# Mutational analysis of a nanobody against methionine–tRNA ligase

The target was methionine–tRNA ligase, the enzyme that attaches methionine to its tRNA, and the sequence used may represent a single domain.

Target sequence: MATYEDFAALDIRVALVKEVERIPKSKKLYRLKVDLGGEERTVVAGLAERYGERELLGKKVVVLANLEPRTIMGVRSEGMLLAVEDGAVLTPERDVRAGARVR

Starting nanobody (VHH): EVQLVESGGGLVQPGRSLTLSCAASGFTLSEMDTTWYRQAPGKQRELVAFIAGGYTKYADSVKGRFTISRDNAKNSIYLQMNSLRPEDTALYYCAASESWGVVGPSDIDYWGQGTQVTVSS

The two are predicted to dock like this:
Amino acid sequence: MATYEDFAALDIRVALVKEVERIPKSKKLYRLKVDLGGEERTVVAGLAERYGERELLGKKVVVLANLEPRTIMGVRSEGMLLAVEDGAVLTPERDVRAGARVR
Amino acid sequence: EVQLVESGGGLVQPGRSLTLSCAASGFTLSEMDTTWYRQAPGKQRELVAFIAGGYTKYADSVKGRFTISRDNAKNSIYLQMNSLRPEDTALYYCAASESWGVVGPSDIDYWGQGTQVTVSS
Repeated sequence: MATYEDFAALDIRVALVKEVERIPKSKKLYRLKVDLGGEERTVVAGLAERYGERELLGKKVVVLANLEPRTIMGVRSEGMLLAVEDGAVLTPERDVRAGARVR
Repeated sequence: EVQLVESGGGLVQPGRSLTLSCAASGFTLSEMDTTWYRQAPGKQRELVAFIAGGYTKYADSVKGRFTISRDNAKNSIYLQMNSLRPEDTALYYCAASESWGVVGPSDIDYWGQGTQVTVSS
């Protein structure tokens, strides 16, 4: 069972997708540049089976921003985009600023 | 070309141990969620063990008996199977996903061919 302390350690934010690029040789990976409210990051996400590039540009998504960075397919990812198990992304129902914290 | 190759299967008596290995080529295994699945005759594939980073997860039926591990230097994962039972008889698959957070077989991007484990008297 997770504690409140476990949850409180996570930095989850709304991010605005600024750039989208397929990662060569991958089955489903995009390299995304996302805006976290005055800070931009690269995030790798497996969305290509469900989303085209145009669908993702300008979209507000949910990112775990303090996850340990990792490299996949030669691309450094500095966070994790949150999606449901069938691949649909999470997005705020109302318009909120990039960088808004999720609690 | 991405490949996953399982080895270590065989015929064993109940109560004995077996170690399965899975070697990856064409990608770095530590960059992916990696999993052992098994499929018994007439059944669907089921998760056996999962490893991502330092996190591991096991099916209830194997907890305390099976251990998944990873050796990054050999680009391999292992399944140590202790106290084997006839119910553990199955084809065992190594599997990997490009995405982290794998929850089911549809998230798997790469499957091995499987290695047979048969537990009988």

The site comprised strand and loop residues of the target: K25 to L29, R70 to G74, G46, E49, M80 and E85. Numbering is sequential along each chain and follows no antibody scheme. All structures and outcomes were predicted computationally, and none was checked by experiment.

## S97R and V103W

Predicted target binding was diminished in the S97R/V103W mutant. In the starting binder's CDR3, S97 grazed target K28 and V103 rested against target E85. The variant could not be placed reliably on the target. An arginine beside K28 may have been repelled, although the bulky tryptophan could also have been responsible. The starting design was retained.

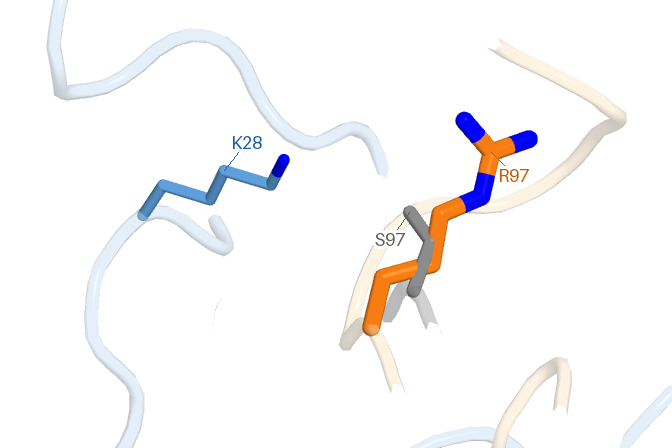
S97R near target K28, with the old side chain in gray, the new one in orange and the target in blue. Only one of the repeated predictions is pictured each time, with dashes for its possible hydrogen bonds; some don't hold up in repeat predictions, and the text doesn't count them.

## E98R and S99T

According to the prediction, the E98R/S99T variant bound far worse than the starting design. Binder E98 had lain against target S26, K27, L29 and M73 and hydrogen-bonded to the backbone of K27 and K28, while binder S99 only brushed target K28 and G46. No dependable binding mode remained. Arginine cannot accept hydrogen bonds from backbone amides as a carboxylate does, and its charge probably suited this lysine-rich loop poorly.

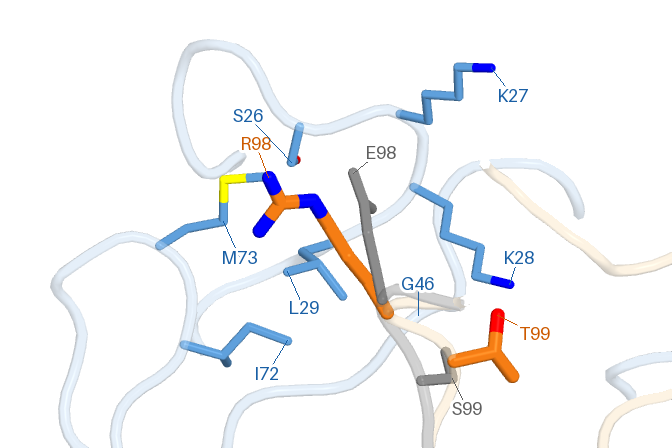
E98R and S99T laid onto the earlier design's pose, with target S26 to L29, G46, I72 and M73.

## E31G and S97N

The sequence containing E31G and S97N was predicted to bind much more loosely. Binder E31, in CDR1, had contacted target T71 and I72 and formed a hydrogen bond to the M73 backbone. Glycine has no side chain to do either, which may explain why the complex became uncertain, though a cost from replacing binder S97 beside target K28 could not be excluded.

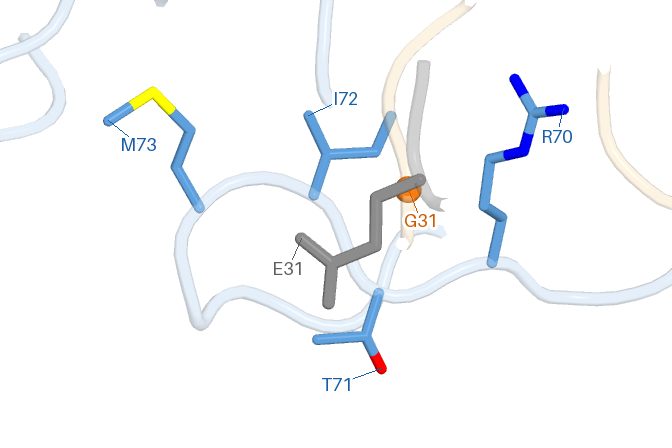
E31G beside target R70, T71, I72 and M73.

## S99V and V103T

Following S99V and V103T, computed affinity stayed about level with that of the starting design. Binder V99 made fuller contact with target K28 than serine had, whereas T103 kept only a trace of valine's contact with target E85. These small changes may have offset each other, or neither may have mattered. The mutations were not kept.

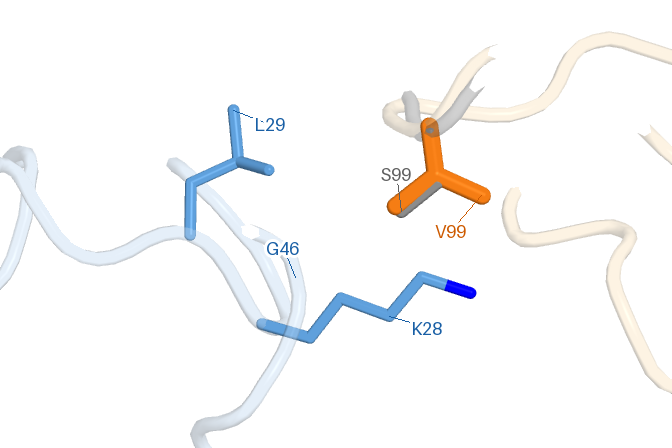
S99V with target K28, L29 and G46.

## V103E and Y110W

In the V103E/Y110W variant, modelled recognition was poorer than in the starting design. Binder position 103 lost its contact with target E85, plausibly through repulsion between carboxylates, while W110 lay against target K27 as tyrosine had. The backbone hydrogen bond from binder D107 to target K28 also disappeared. New hydrogen bonds from binder E31 to target R70 and G74 apparently did not compensate.

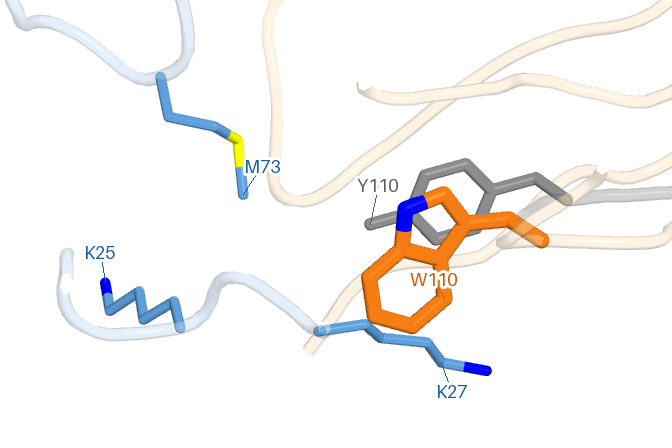
Y110W near target K25, K27 and M73.

## D107Y and D109T

For the D107Y/D109T variant, binding was expected to deteriorate sharply. Binder D109 had formed a salt bridge with target K28, despite the nearby like charge of target E49, and the backbones of D107 and D109 had hydrogen-bonded to target K28 and K27, respectively. The variant had no well-defined placement. Removing two negative charges beside these lysines was a likely cause.

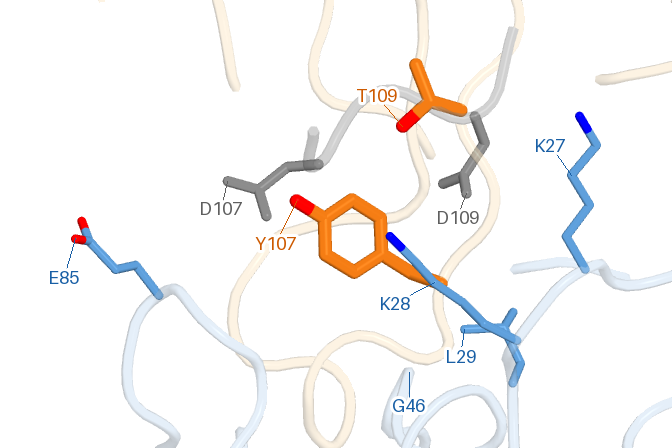
D107Y and D109T superimposed on the earlier design's pose, with target K27, K28, L29, G46 and E85.

## E98N and S99Q

Predicted binding was greatly diminished in the E98N/S99Q mutant, and no credible complex emerged. Asparagine is shorter than glutamate and neutral, so it may have failed to reproduce the hydrogen bonds from binder E98 to the backbone of target K27 and K28. The effect of the longer side chain at binder position 99 could not be separated.

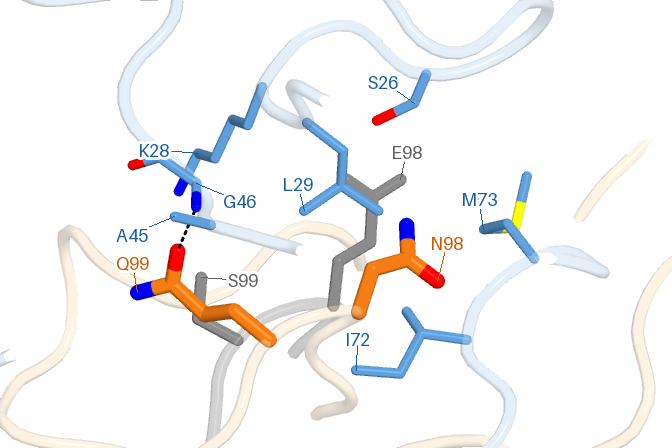
E98N and S99Q among target S26, K28, L29, G46, I72 and M73.

## E98W and V103H

According to the prediction, the E98W/V103H variant bound far worse than the starting design. Its position on the target was unresolved, leaving open whether binder H103 could still reach target E85. Tryptophan offered more nonpolar surface for target L29 and M73, but presumably could not replace the hydrogen bonding of binder E98.

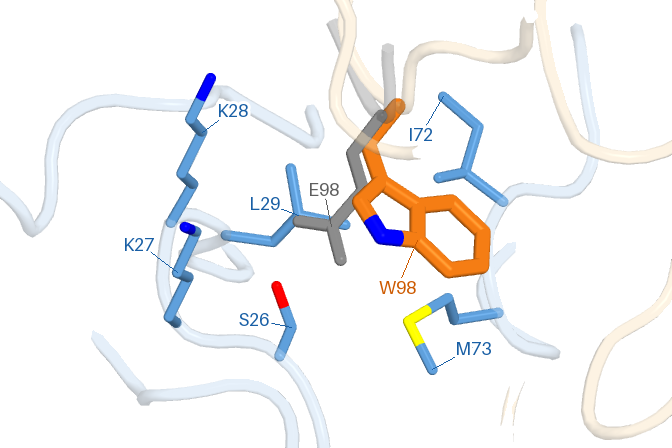
E98W with target S26 to L29, I72 and M73.

## E31M and D107Q

The sequence containing E31M and D107Q was computed to bind far more loosely, with no trustworthy orientation. Methionine roughly preserved the length of binder E31 but lacked the carboxylate that had bonded to the backbone of target M73. D107Q also removed a negative charge near target K28, so either mutation could have contributed.

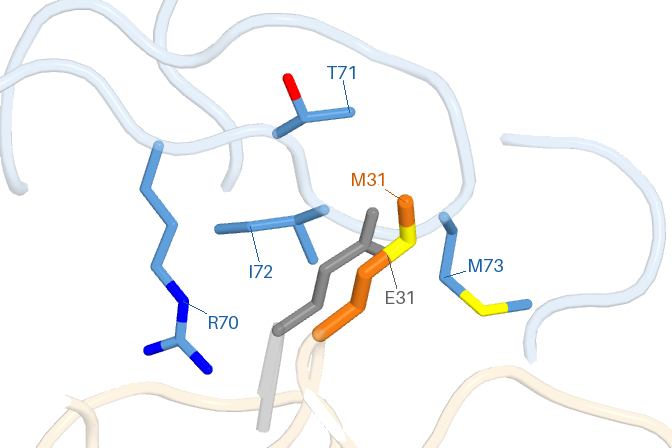
E31M alongside target R70 to M73.

## M32L and S99N

Following M32L and S99N, predicted affinity increased relative to the starting design. Two marginal contacts became firmer: binder L32 packed against target M73, and N99 against target K28. Binder E31 gained a hydrogen bond to the backbone of target G74, and binder E98 and Y110 gained contacts with target K28 and M73, respectively. This closer fit apparently outweighed the lost backbone hydrogen bond from binder D107 to target K28. Both mutations were carried forward in the best design so far.

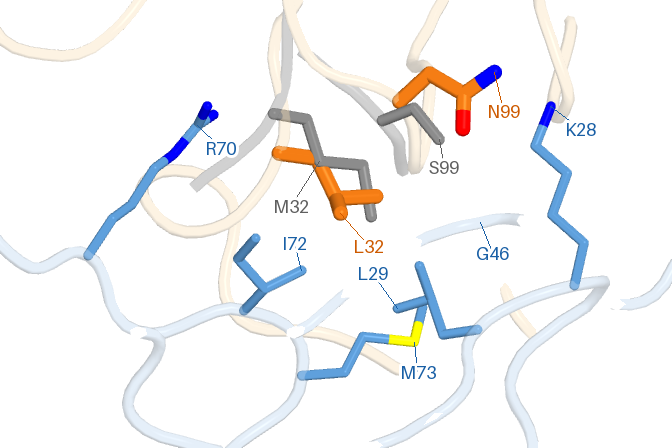
M32L and S99N with target K28, L29, G46, R70, I72 and M73.

## E98Y and Y110F

In the E98Y/Y110F variant, modelled recognition was much poorer than in the best design so far, and the interface could not be defined. Phenylalanine kept the ring with which binder Y110 had met target K27 and M73. The more drastic change, and the likelier cause, was exchanging the carboxylate of binder E98 for a large aromatic group at the target's lysine-rich loop.

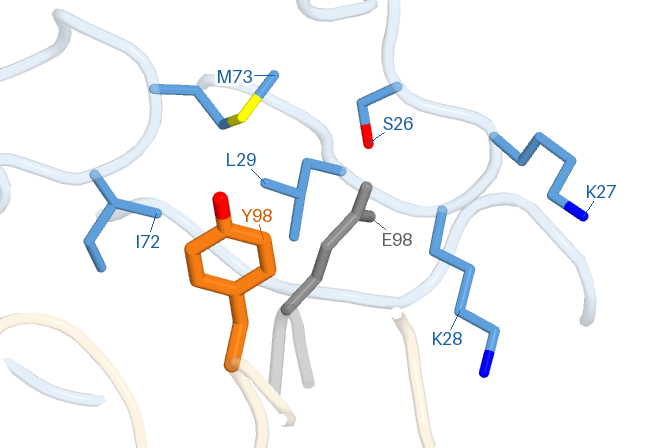
E98Y near target S26 to L29, I72 and M73.

## E98Q and V103Y

For the E98Q/V103Y variant, binding was predicted to deteriorate severely, leaving no reliable binding mode. Glutamine nearly matches glutamate in shape, which suggested that binder position 98 needed the charge itself to engage the backbone of target K27 and K28. However, tyrosine also added bulk where binder V103 had only skimmed target E85.

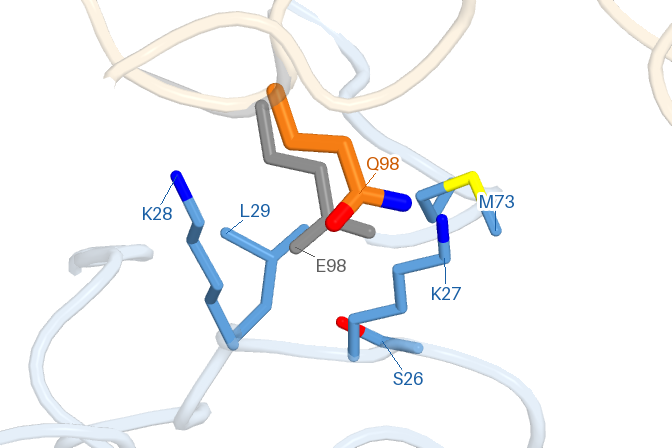
E98Q beside target S26 to L29 and M73.

## W100P and G104K

Computed binding was enhanced in the W100P/G104K mutant, which became the best design so far. Binder W100 had by then spanned target L67, R70, I72 and M80, whereas P100 contacted only M80. Neither residue at binder position 104 touched the target consistently, and binder Y110 lost its contact with target M73. The contacts therefore did not explain the gain. Proline may have stiffened CDR3 in a suitable shape, but it was not tested alone.

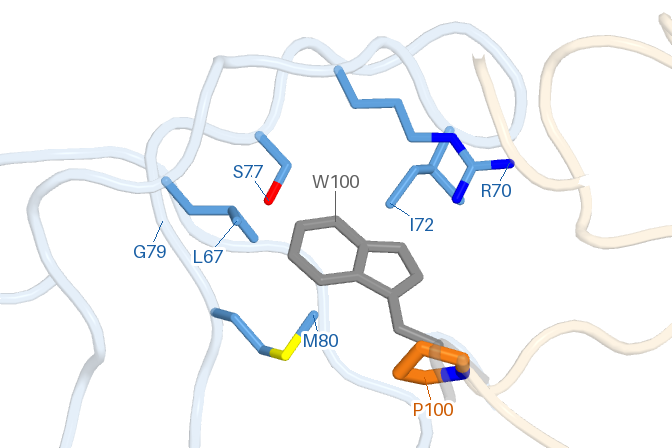
W100P with target L67, R70, I72, S77, G79 and M80.

## L29M and G101F

According to the prediction, the binder carrying L29M and G101F bound better than the best design so far, and both mutations were kept. Neither position made lasting contact with the target before or after the change. Any benefit was presumably indirect, perhaps through the conformation of CDR1 or CDR3.

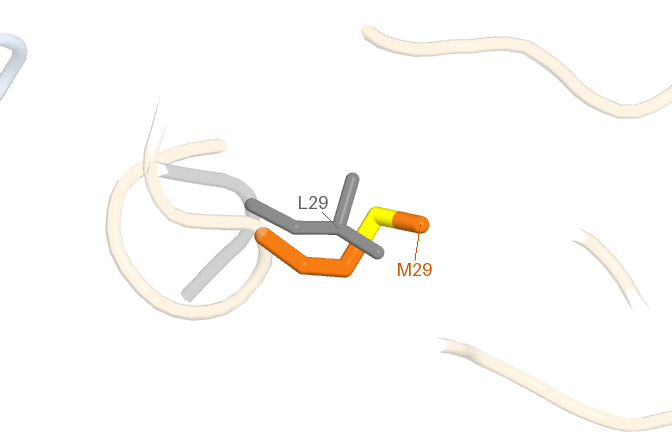
Binder mutation L29M, with no target residue close enough to be drawn.

## S30E and A52L

The sequence containing S30E and A52L was predicted to bind more loosely. Binder position 30 kept its backbone hydrogen bond to target R70. In CDR2, L52 lightly touched R70, where alanine had made no stable contact, and a salt bridge between binder D33 and R70 in the best design so far was lost. The larger side chain may have disturbed that pairing.

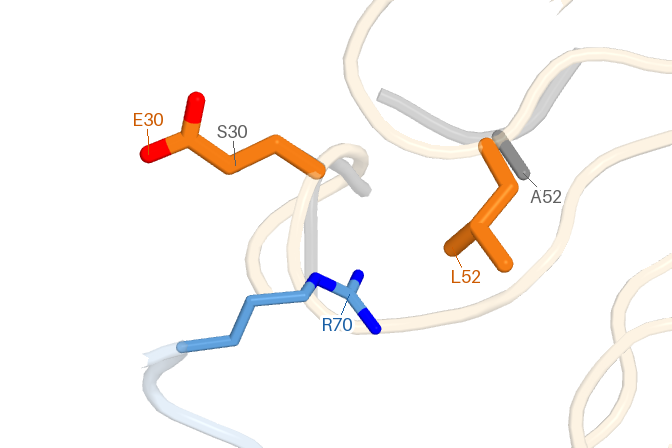
S30E and A52L around target R70.

## A52L and D107G

Following A52L and D107G, modelled affinity decreased relative to the best design so far. Binder L52 pressed against target R70, and the salt bridge from binder D33 was again absent. Binder G107 retained a faint contact with target K28 but no longer reached E85. Loss of the same salt bridge in both A52L variants pointed to the leucine, although neither isolated it.

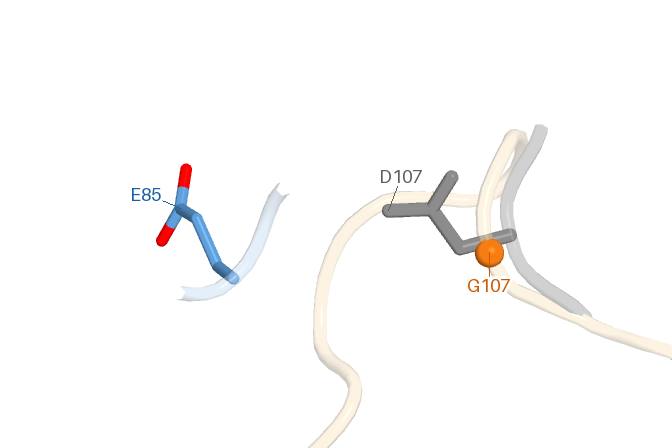
D107G near target E85.

## E31L and N99Y

In the E31L/N99Y variant, predicted recognition was far poorer than in the best design so far, and no convincing complex formed. Binder E31 had hydrogen-bonded to the backbone of target M73 and G74, and binder N99 by this stage to that of target G46. A leucine side chain cannot make such bonds, and tyrosine may have been too large for the space beside G46.

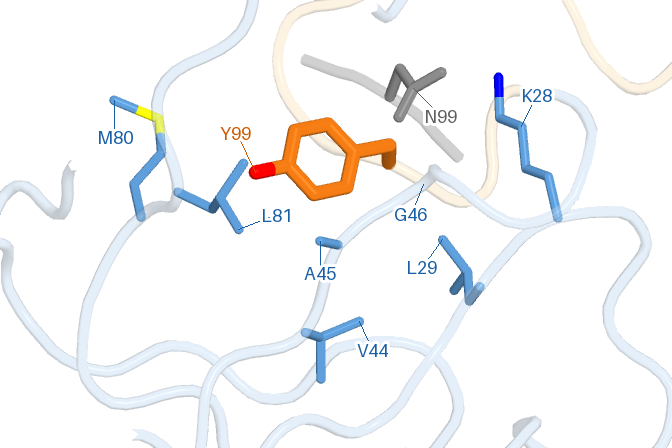
N99Y among target K28, L29, V44 to G46, M80 and L81.

## L32F and D109N

For the L32F/D109N variant, binding was expected to deteriorate greatly, and the binder's placement was uncertain. Neutralizing binder D109 should have eased any repulsion from target E49, but it also removed the charge needed for the salt bridge with target K28. Phenylalanine may additionally have crowded target R70, I72 and M73, which binder L32 had only grazed in the best design so far.

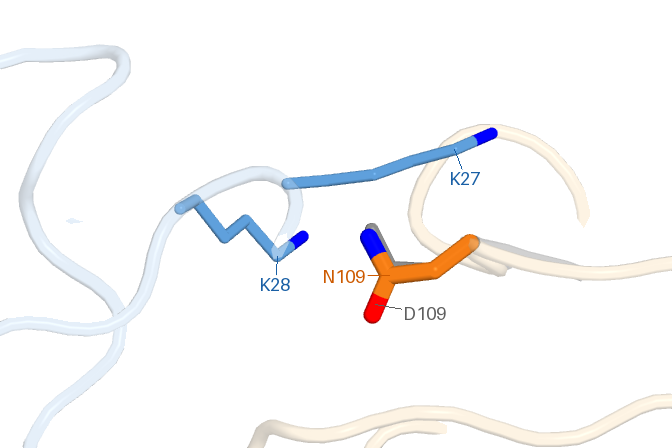
D109N laid onto the earlier design's pose, with target K27 and K28.

## L32E and E98L

Predicted binding was sharply diminished in the L32E/E98L mutant, which gave no dependable interface. Leucine at binder position 98 could not supply the hydrogen bonds to the backbone of target K27 and K28. L32E preserved the binder's net charge but put a carboxylate near nonpolar target I72 and M73, suggesting that the location of the charge mattered.

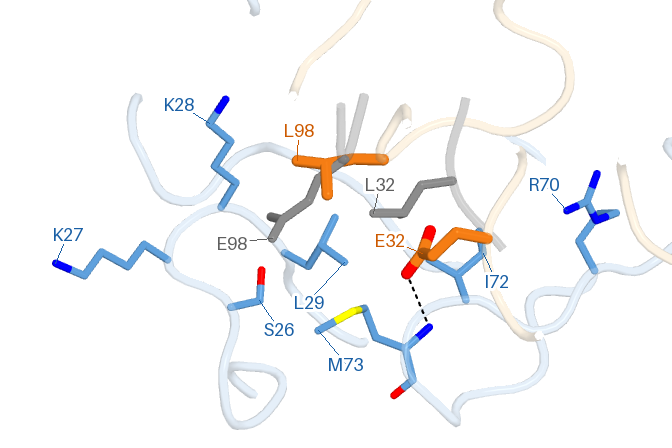
L32E and E98L with target S26 to L29, R70, I72 and M73.

## Final design and interface preferences

The best design overall combined L29M, M32L, S99N, W100P, G101F and G104K. It was predicted to bind far better than the starting nanobody, with a confidently modelled interface.

Final sequence: EVQLVESGGGLVQPGRSLTLSCAASGFTMSELDTTWYRQAPGKQRELVAFIAGGYTKYADSVKGRFTISRDNAKNSIYLQMNSLRPEDTALYYCAASENPFVVKPSDIDYWGQGTQVTVSS

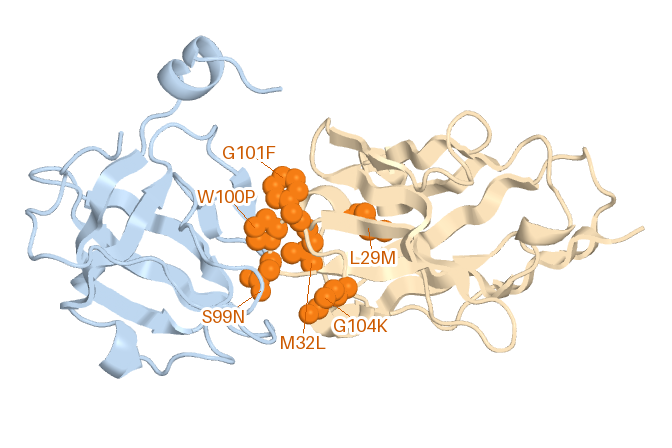
The final complex, with the target in pale blue, the binder in pale orange and side chains that differ from the start as orange spheres.

The predictions favored a binder with precisely placed acidic side chains. Binder E98 bonded to the backbone of target K27 and K28, E31 bonded to that of target M73 and G74, and D109 and D33 formed salt bridges with target K28 and R70, respectively. Every variant that replaced E98, E31 or D109 fared far worse, although each carried a second mutation.

Around these residues, the favored design placed a compact polar N99 against target G46, an aromatic Y110 against target K27, P100 against target M80 and a nonpolar L32 near target M73, while the backbone of binder S30 bonded to target R70. Gains came from paired changes in CDR1 and CDR3 that left the acidic residues intact, sometimes without adding any contact. The predictions argued against neutral or positive replacements for binder E98, neutral ones for E31 or D109, and added bulk at position 52, where leucine accompanied loss of the salt bridge to target R70.